User: The target is a DUF3168 domain-containing protein from Shouchella: MTTKLAVRAVNKAIIQALKTNDEVKALVDDRVYSRVPEGTPFPYIRVGEANVLPYDTKTSFGEQVAFVVHAWSIKPTNTEVFAMLNAVHRALTSITAIPDFSLRSVGRTNYEVFDDIDGKSVHGVYRIQYIVNNKE
The starting design is a 64-residue minibinder: SRLRRRVRRAIRAFWADFARENPDAGPDAYFDAFDAFAERFAEEQRERTGYSVRQLRALVRALQ

Modelled complex:
Amino acid sequence: MTTKLAVRAVNKAIIQALKTNDEVKALVDDRVYSRVPEGTPFPYIRVGEANVLPYDTKTSFGEQVAFVVHAWSIKPTNTEVFAMLNAVHRALTSITAIPDFSLRSVGRTNYEVFDDIDGKSVHGVYRIQYIVNNKE
Amino acid sequence: SRLRRRVRRAIRAFWADFARENPDAGPDAYFDAFDAFAERFAEEQRERTGYSVRQLRALVRALQ
């Protein structure tokens, strides 16, 4: 029996969901990255690193995988970032399948909007968790 | 930058300490503890860096 790391599978599913969602595409085209290329025009989305809390595989509770998604806009208001966060929320809560894993549940989600530390851009943070089991 | 590197190092230390001290914690507890950590870090760093607590908290959240 081969067990795959859930973080990689969920990361791939998140990127795919964001890149194929019509609302997200309308806002950022294909500008969804793990590492944002230098010179990337606003607006764009970055998928941050995951935190994984290992679970005992003897239970059906599974593995918790948490991700943070970042939205960036140069517009002088928060409207574009909120639209991006809403689109991200709908795309990521609509995921029903994770390759090679059984999706158990979507955990708590939340978001917040800030000015960036340099004061020139608006930054949105979206948090989401997935609980997945290895397929046996 | 030097500040971003300091923040990343602090986040790593927070994560290691939290996992050791809270072996049964779920994701909600993790996010709540991270937000409290971000607040404490921002308070501690404001005089050294010249940034506001709000700016430093945002930076910590941006590097999560």
Where do they meet?

Expert: Mostly on the target's strands. Binder helix 2 lies against target Ala66, Arg127 and Gln129, helix 3 against target Glu112, Phe114 and the loop residue Ile117, and helix 1 against target Asn51 and Leu53. All structures and binding outcomes here are computed, not measured in a lab. Each mutant is built on and compared with the best design so far, the reference.

User: Binder Pro27 touches target Gln64 and Gln129, while binder Arg61 pairs with target Glu112 and rests on Phe114. Does binding survive proline 27 to serine plus arginine 61 to glutamate intact?

Expert: No, it is predicted to weaken, and no reliable pose emerges. Glu61 may repel target Glu112, though either change could be responsible.

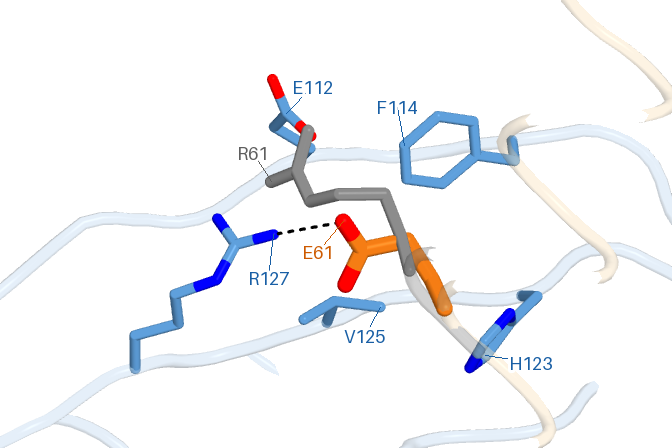
Arginine 61 to glutamate near target Glu112 and Phe114, with the old side chain gray, the new one orange and target residues blue. Throughout, dashed lines are the polar contacts of just the one model drawn; the text follows the consensus of the predictions, so the two can differ.

User: The backbone of binder Ala62 hydrogen-bonds to target Arg46. Is the alanine 62 to leucine mutant predicted to bind more strongly?

Expert: No, it appears to bind more weakly, with no settled placement. Leucine may be too bulky for this spot.

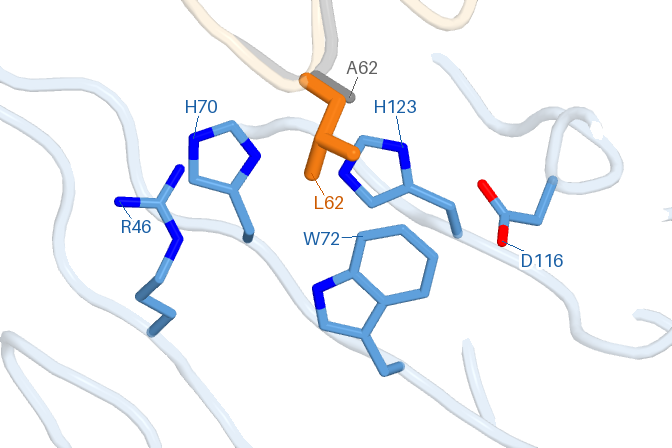
Alanine 62 to leucine, overlaid on the reference pose, near target Arg46, His70 and Trp72.

User: At those same binder contacts, is arginine 61 to glutamate plus alanine 62 to threonine an upgrade?

Expert: No, it's a predicted downgrade, and the pose is uncertain. Charge repulsion is again plausible, as is crowding by the branched threonine.

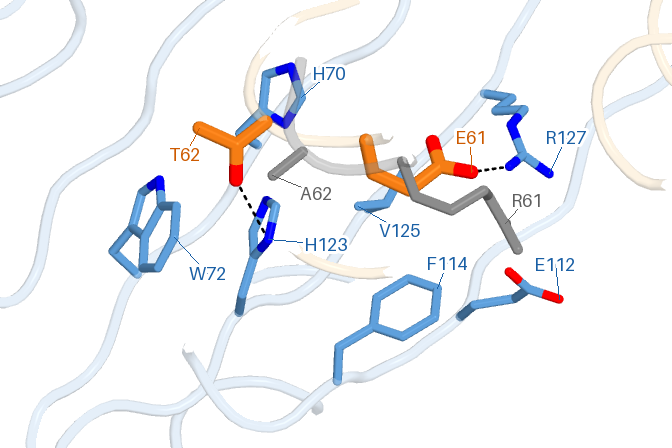
Arginine 61 to glutamate and alanine 62 to threonine near target Trp72, Glu112 and Phe114.

User: Binder Phe31 lies against target Ala66, Arg127 and Gln129. Is binding worse or better with phenylalanine 31 to aspartate?

Expert: Worse, by prediction, with no dependable pose. This patch probably needs a ring's broad surface more than a charge to match target Arg127.

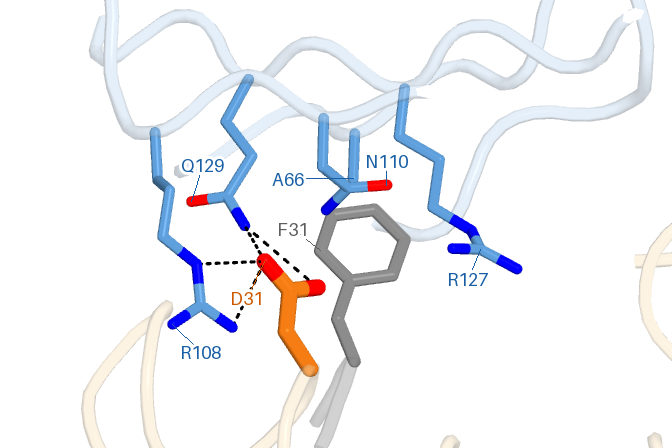
Phenylalanine 31 to aspartate near target Ala66, Arg127 and Gln129.

User: Binder Phe31 covers target Arg127, and binder Arg61 sits near that same positive charge. Does binding survive phenylalanine 31 to tyrosine plus arginine 61 to leucine?

Expert: Yes, and it is predicted to improve, making this the reference. Tyr31 stays on target Arg127 and hydrogen-bonds to the backbone of target Phe67 and Ile128. Leu61 keeps contact with target Phe114, while binder Arg57 takes over the salt bridge to target Glu112. The new bonds, reduced repulsion or both may help.

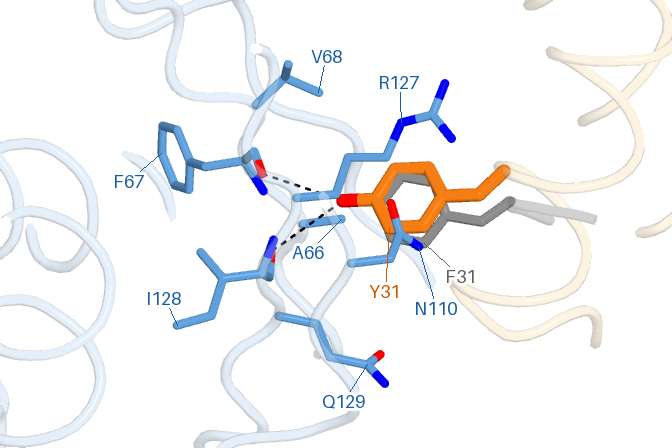
Phenylalanine 31 to tyrosine near target Phe67, Arg127 and Ile128.

User: Binder Pro27, in helix 2, touches target Gln64 and Gln129. Is the proline 27 to isoleucine mutant predicted to bind more strongly?

Expert: Yes, it appears to bind far more strongly and becomes the reference. Ile27 keeps both contacts, adds target Leu53 and Ala66, and makes a backbone hydrogen bond with target Gln64. Binder Asp28 gains a hydrogen bond to target Gln129. Fuller nonpolar packing seems to outweigh the hydrogen bonds that binder Tyr30 and Tyr31 lose.

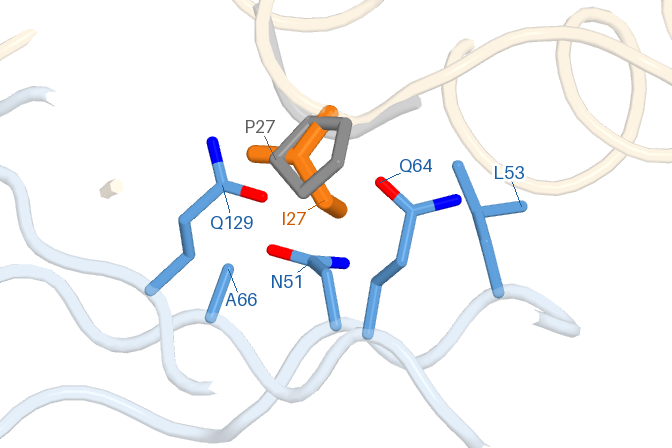
Proline 27 to isoleucine near target Leu53, Gln64, Ala66 and Gln129.

User: Binder Tyr31 rests on target Arg127, which binder Phe34 only grazes. Is tyrosine 31 to asparagine plus phenylalanine 34 to glutamate an upgrade?

Expert: No, it's a large predicted downgrade, without a reliable pose. Replacing two rings with polar groups probably strips packing from helix 2.

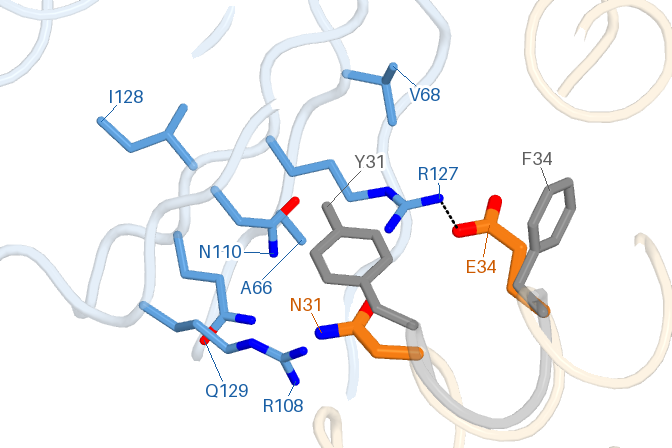
Tyrosine 31 to asparagine and phenylalanine 34 to glutamate near target Ala66, Val68 and Arg127.

User: At that same contact with target Arg127, is binding worse or better with binder tyrosine 31 to phenylalanine?

Expert: Neither; predicted binding is about unchanged, so the reference keeps Tyr31. Phe31 touches target Ala66, Val68 and Arg127, suggesting that the hydroxyl adds little here.

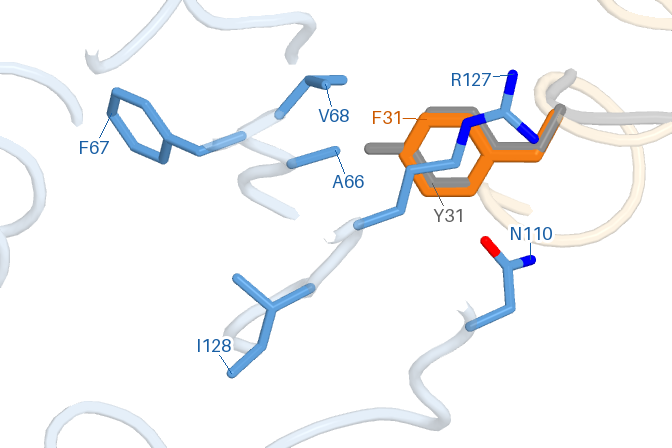
Tyrosine 31 to phenylalanine near target Ala66, Val68 and Arg127.

User: Binder Tyr31 and Leu61 lie on target Arg127 and Phe114, respectively. Does binding survive tyrosine 31 to tryptophan plus leucine 61 to tyrosine?

Expert: Yes, and it is predicted to improve, so both enter the reference. Trp31 spans target Ala66, Arg127, Ile128 and Gln129, and Tyr61 meets target Phe114. Binder Gln55 and Gln64 each lose a hydrogen bond. Larger aromatic surfaces may more than compensate, but neither change can take the credit alone.

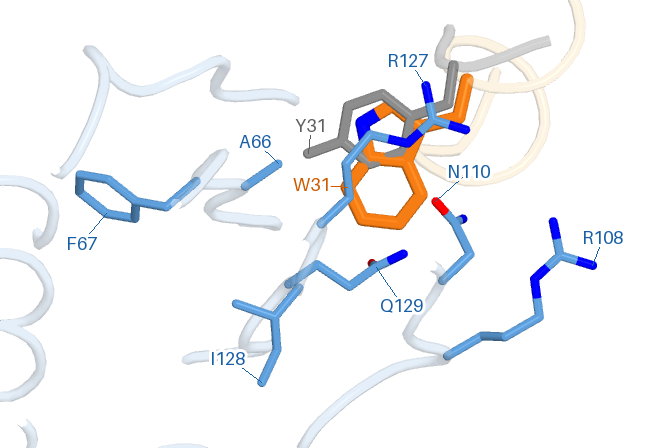
Tyrosine 31 to tryptophan near target Ala66, Arg127, Ile128 and Gln129.

User: Binder Ala58, in helix 3, also touches target Phe114. Is the alanine 58 to phenylalanine mutant predicted to bind more strongly?

Expert: No, it appears to bind more weakly. The ring reaches target Trp72, Phe114, Asp115, Asp116 and His123, but binder Tyr51 and Leu59 come off target Ile117. Its bulk may wedge the helix away from that loop.

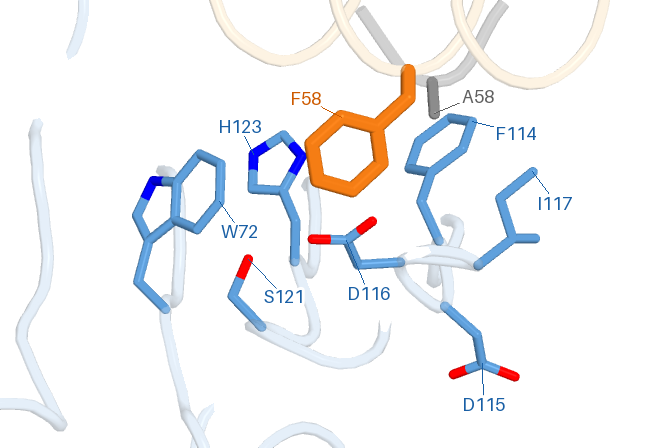
Alanine 58 to phenylalanine near target Trp72, Phe114, Ile117 and His123.

User: Binder Phe34 brushes target Arg127, and binder Gln55 leans on target Ile117. Is phenylalanine 34 to tryptophan plus glutamine 55 to valine an upgrade?

Expert: No, it's a steep predicted downgrade. Both positions keep similar contacts, but binder Trp15 loses target Val52 and binder Leu59 loses target Ile117. The helices may shift, though the contacts hardly explain so large a drop.

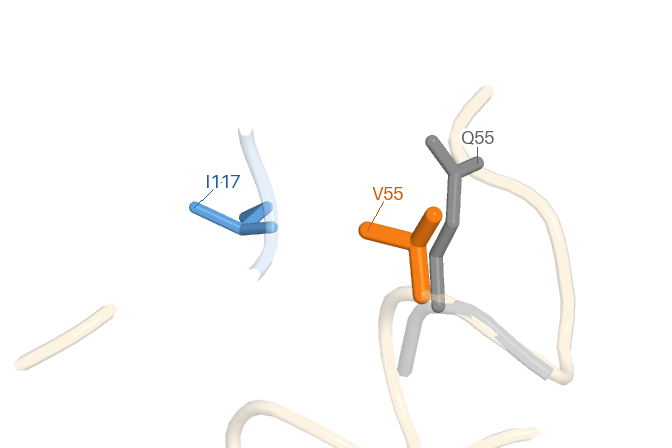
Glutamine 55 to valine beside target Ile117.

User: Binder Ala19, in helix 1, just reaches target Leu53, and binder Arg57 pairs with target Glu112. Is binding worse or better with alanine 19 to tyrosine plus arginine 57 to tyrosine?

Expert: Far worse, as modelled. Tyr19 settles on target Leu53 and Tyr57 on target Phe114, but the salt bridge disappears and binder Trp15 leaves target Val52 and Leu53. The new contacts seem poor substitutes for those lost.

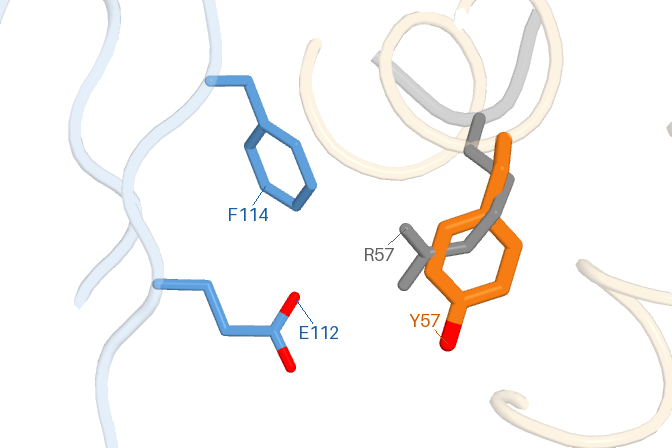
Arginine 57 to tyrosine near target Glu112 and Phe114.

User: Binder Asp35 forms a salt bridge with target Arg127, and binder Tyr61 lies on target Phe114. Does binding survive aspartate 35 to valine plus tyrosine 61 to phenylalanine intact?

Expert: No, it is predicted to weaken sharply. Phe61 still meets target Phe114, while Val35 has no lasting contact. The missing salt bridge is the likelier cause, though the lost hydroxyl may contribute.

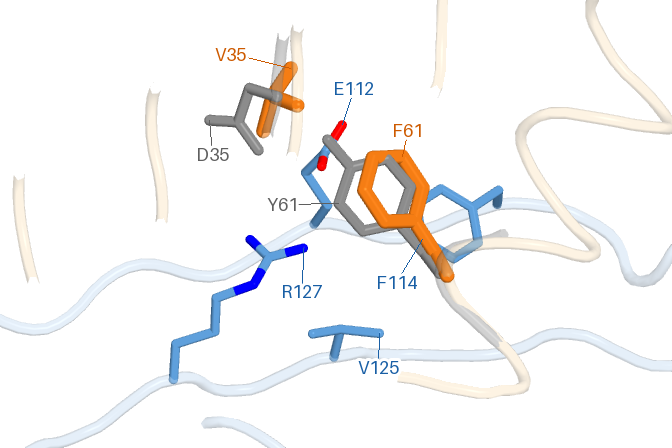
Tyrosine 61 to phenylalanine and aspartate 35 to valine near target Phe114 and Arg127.

User: Binder Leu3 and Phe34 only skim target Ile117 and Arg127, respectively. Is the mutant with leucine 3 to methionine and phenylalanine 34 to methionine predicted to bind more strongly?

Expert: No, it appears to bind far more weakly. Met3 makes no consistent contact and Met34 still skims target Arg127, so the interface explains little. The original residues may support the binder's own fold.

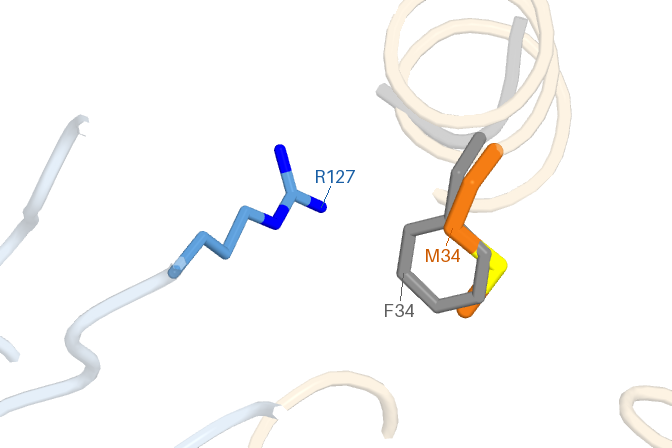
Phenylalanine 34 to methionine beside target Arg127.

User: Binder Arg57 pairs with target Glu112, and the binder's terminal Gln64 touches target Val68 and has a backbone hydrogen bond with target His70. Is arginine 57 to tyrosine plus glutamine 64 to lysine an upgrade?

Expert: No, it's a predicted downgrade. Tyr57 meets target Phe114, and Lys64 keeps target Val68 and hydrogen-bonds to target Asn51. Binder Asp28 loses its bond to target Gln129. Binder Arg54 picks up target Glu112, perhaps only partly making up for Arg57.

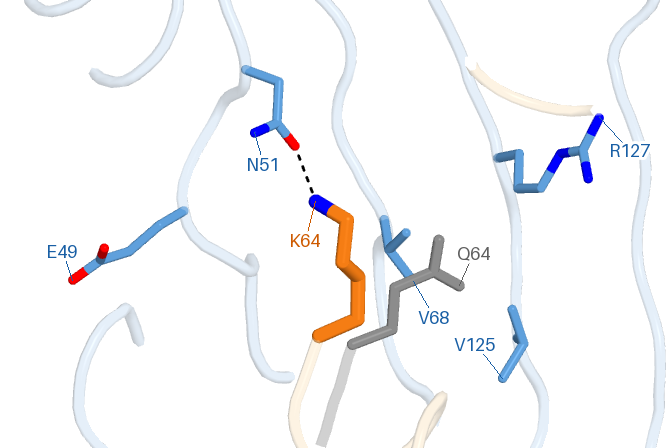
Glutamine 64 to lysine near target Asn51 and Val68.

User: Binder Trp15 covers target Asn51, Val52 and Leu53, and binder Ile27 contacts target Leu53, Gln64, Ala66 and Gln129. Is binding worse or better with tryptophan 15 to tyrosine plus isoleucine 27 to proline?

Expert: Worse, by prediction. Tyr15 hydrogen-bonds to the backbone of target Val52 but lets go of target Leu53, and Pro27 moves toward target Val106 and Gly107. The smaller side chains may let the binder slide into a poorer fit.

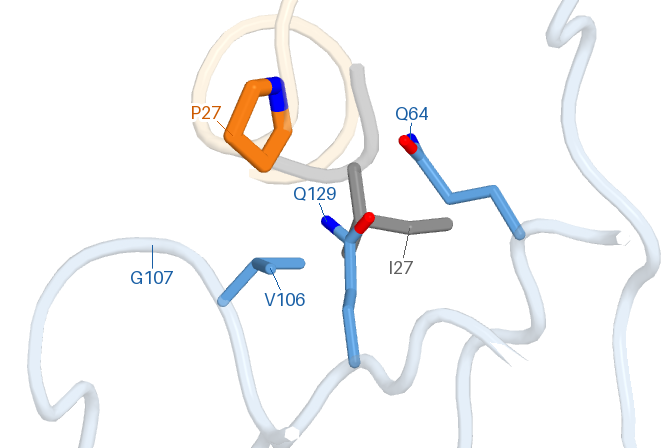
Isoleucine 27 to proline, with the reference overlaid on the new pose, near target Gln64, Val106, Gly107 and Gln129.

User: Binder Leu3 grazes target Ile117, and binder Tyr30 rests on target Asn51. Does binding survive leucine 3 to arginine plus tyrosine 30 to serine intact?

Expert: No, it is predicted to weaken greatly. Neither new residue holds a target contact, binder Trp15 loses target Asn51, and binder Ile27 loses target Leu53, despite some gains elsewhere. Tyr30 may brace those neighbors, or Arg3 may disturb the binder's fold.

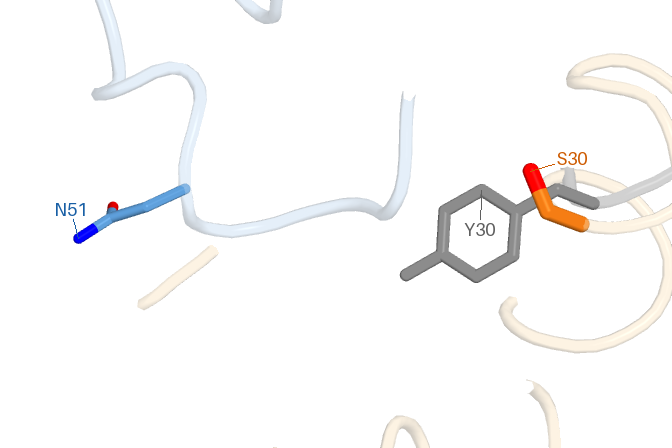
Tyrosine 30 to serine beside target Asn51.

User: Which design ranks highest overall?

Expert: The one carrying proline 27 to isoleucine, phenylalanine 31 to tryptophan and arginine 61 to tyrosine. Its interface is confidently modelled, and it is predicted to bind far better than the start.
Its sequence is: SRLRRRVRRAIRAFWADFARENPDAGIDAYWDAFDAFAERFAEEQRERTGYSVRQLRALVYALQ

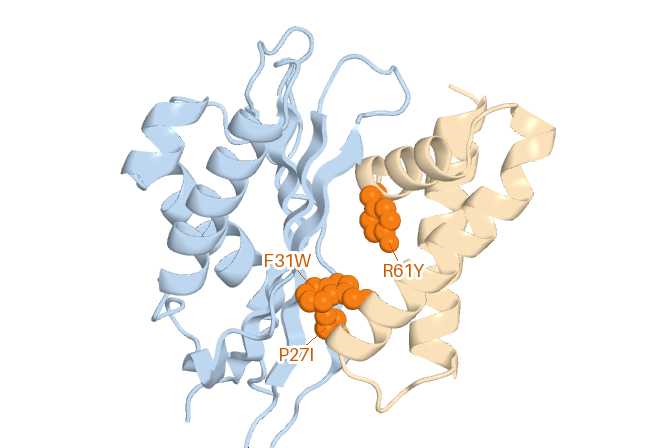
The whole final complex, with the target pale blue, the binder pale orange and side chains that differ from the start as orange spheres.

User: What does this target want from a binder?

Expert: The predictions favor close packing across its strands. The clearest case is isoleucine at binder position 27, against target Leu53 and Ala66. They also favor an aromatic ring at binder position 31 over target Arg127, with tryptophan doing best alongside binder Tyr61 on target Phe114. Binder Trp15 and Tyr30 cover the area around target Asn51, while binder Tyr51, Gln55 and Leu59 hold target Ile117.

Complementary charges surround that packing: binder Asp28 and Asp32 meet target Arg108, binder Asp35 meets target Arg127, and binder Arg54 and Arg57 meet target Asp115 and Glu112.

On the binder, the predictions disfavor bulk in place of Ala58 or Ala62, small polar residues at 31 and, probably, glutamate at 61. They also lean toward keeping Leu3, Trp15, Tyr30, Phe34, Asp35 and Arg57, although that evidence comes only from paired changes.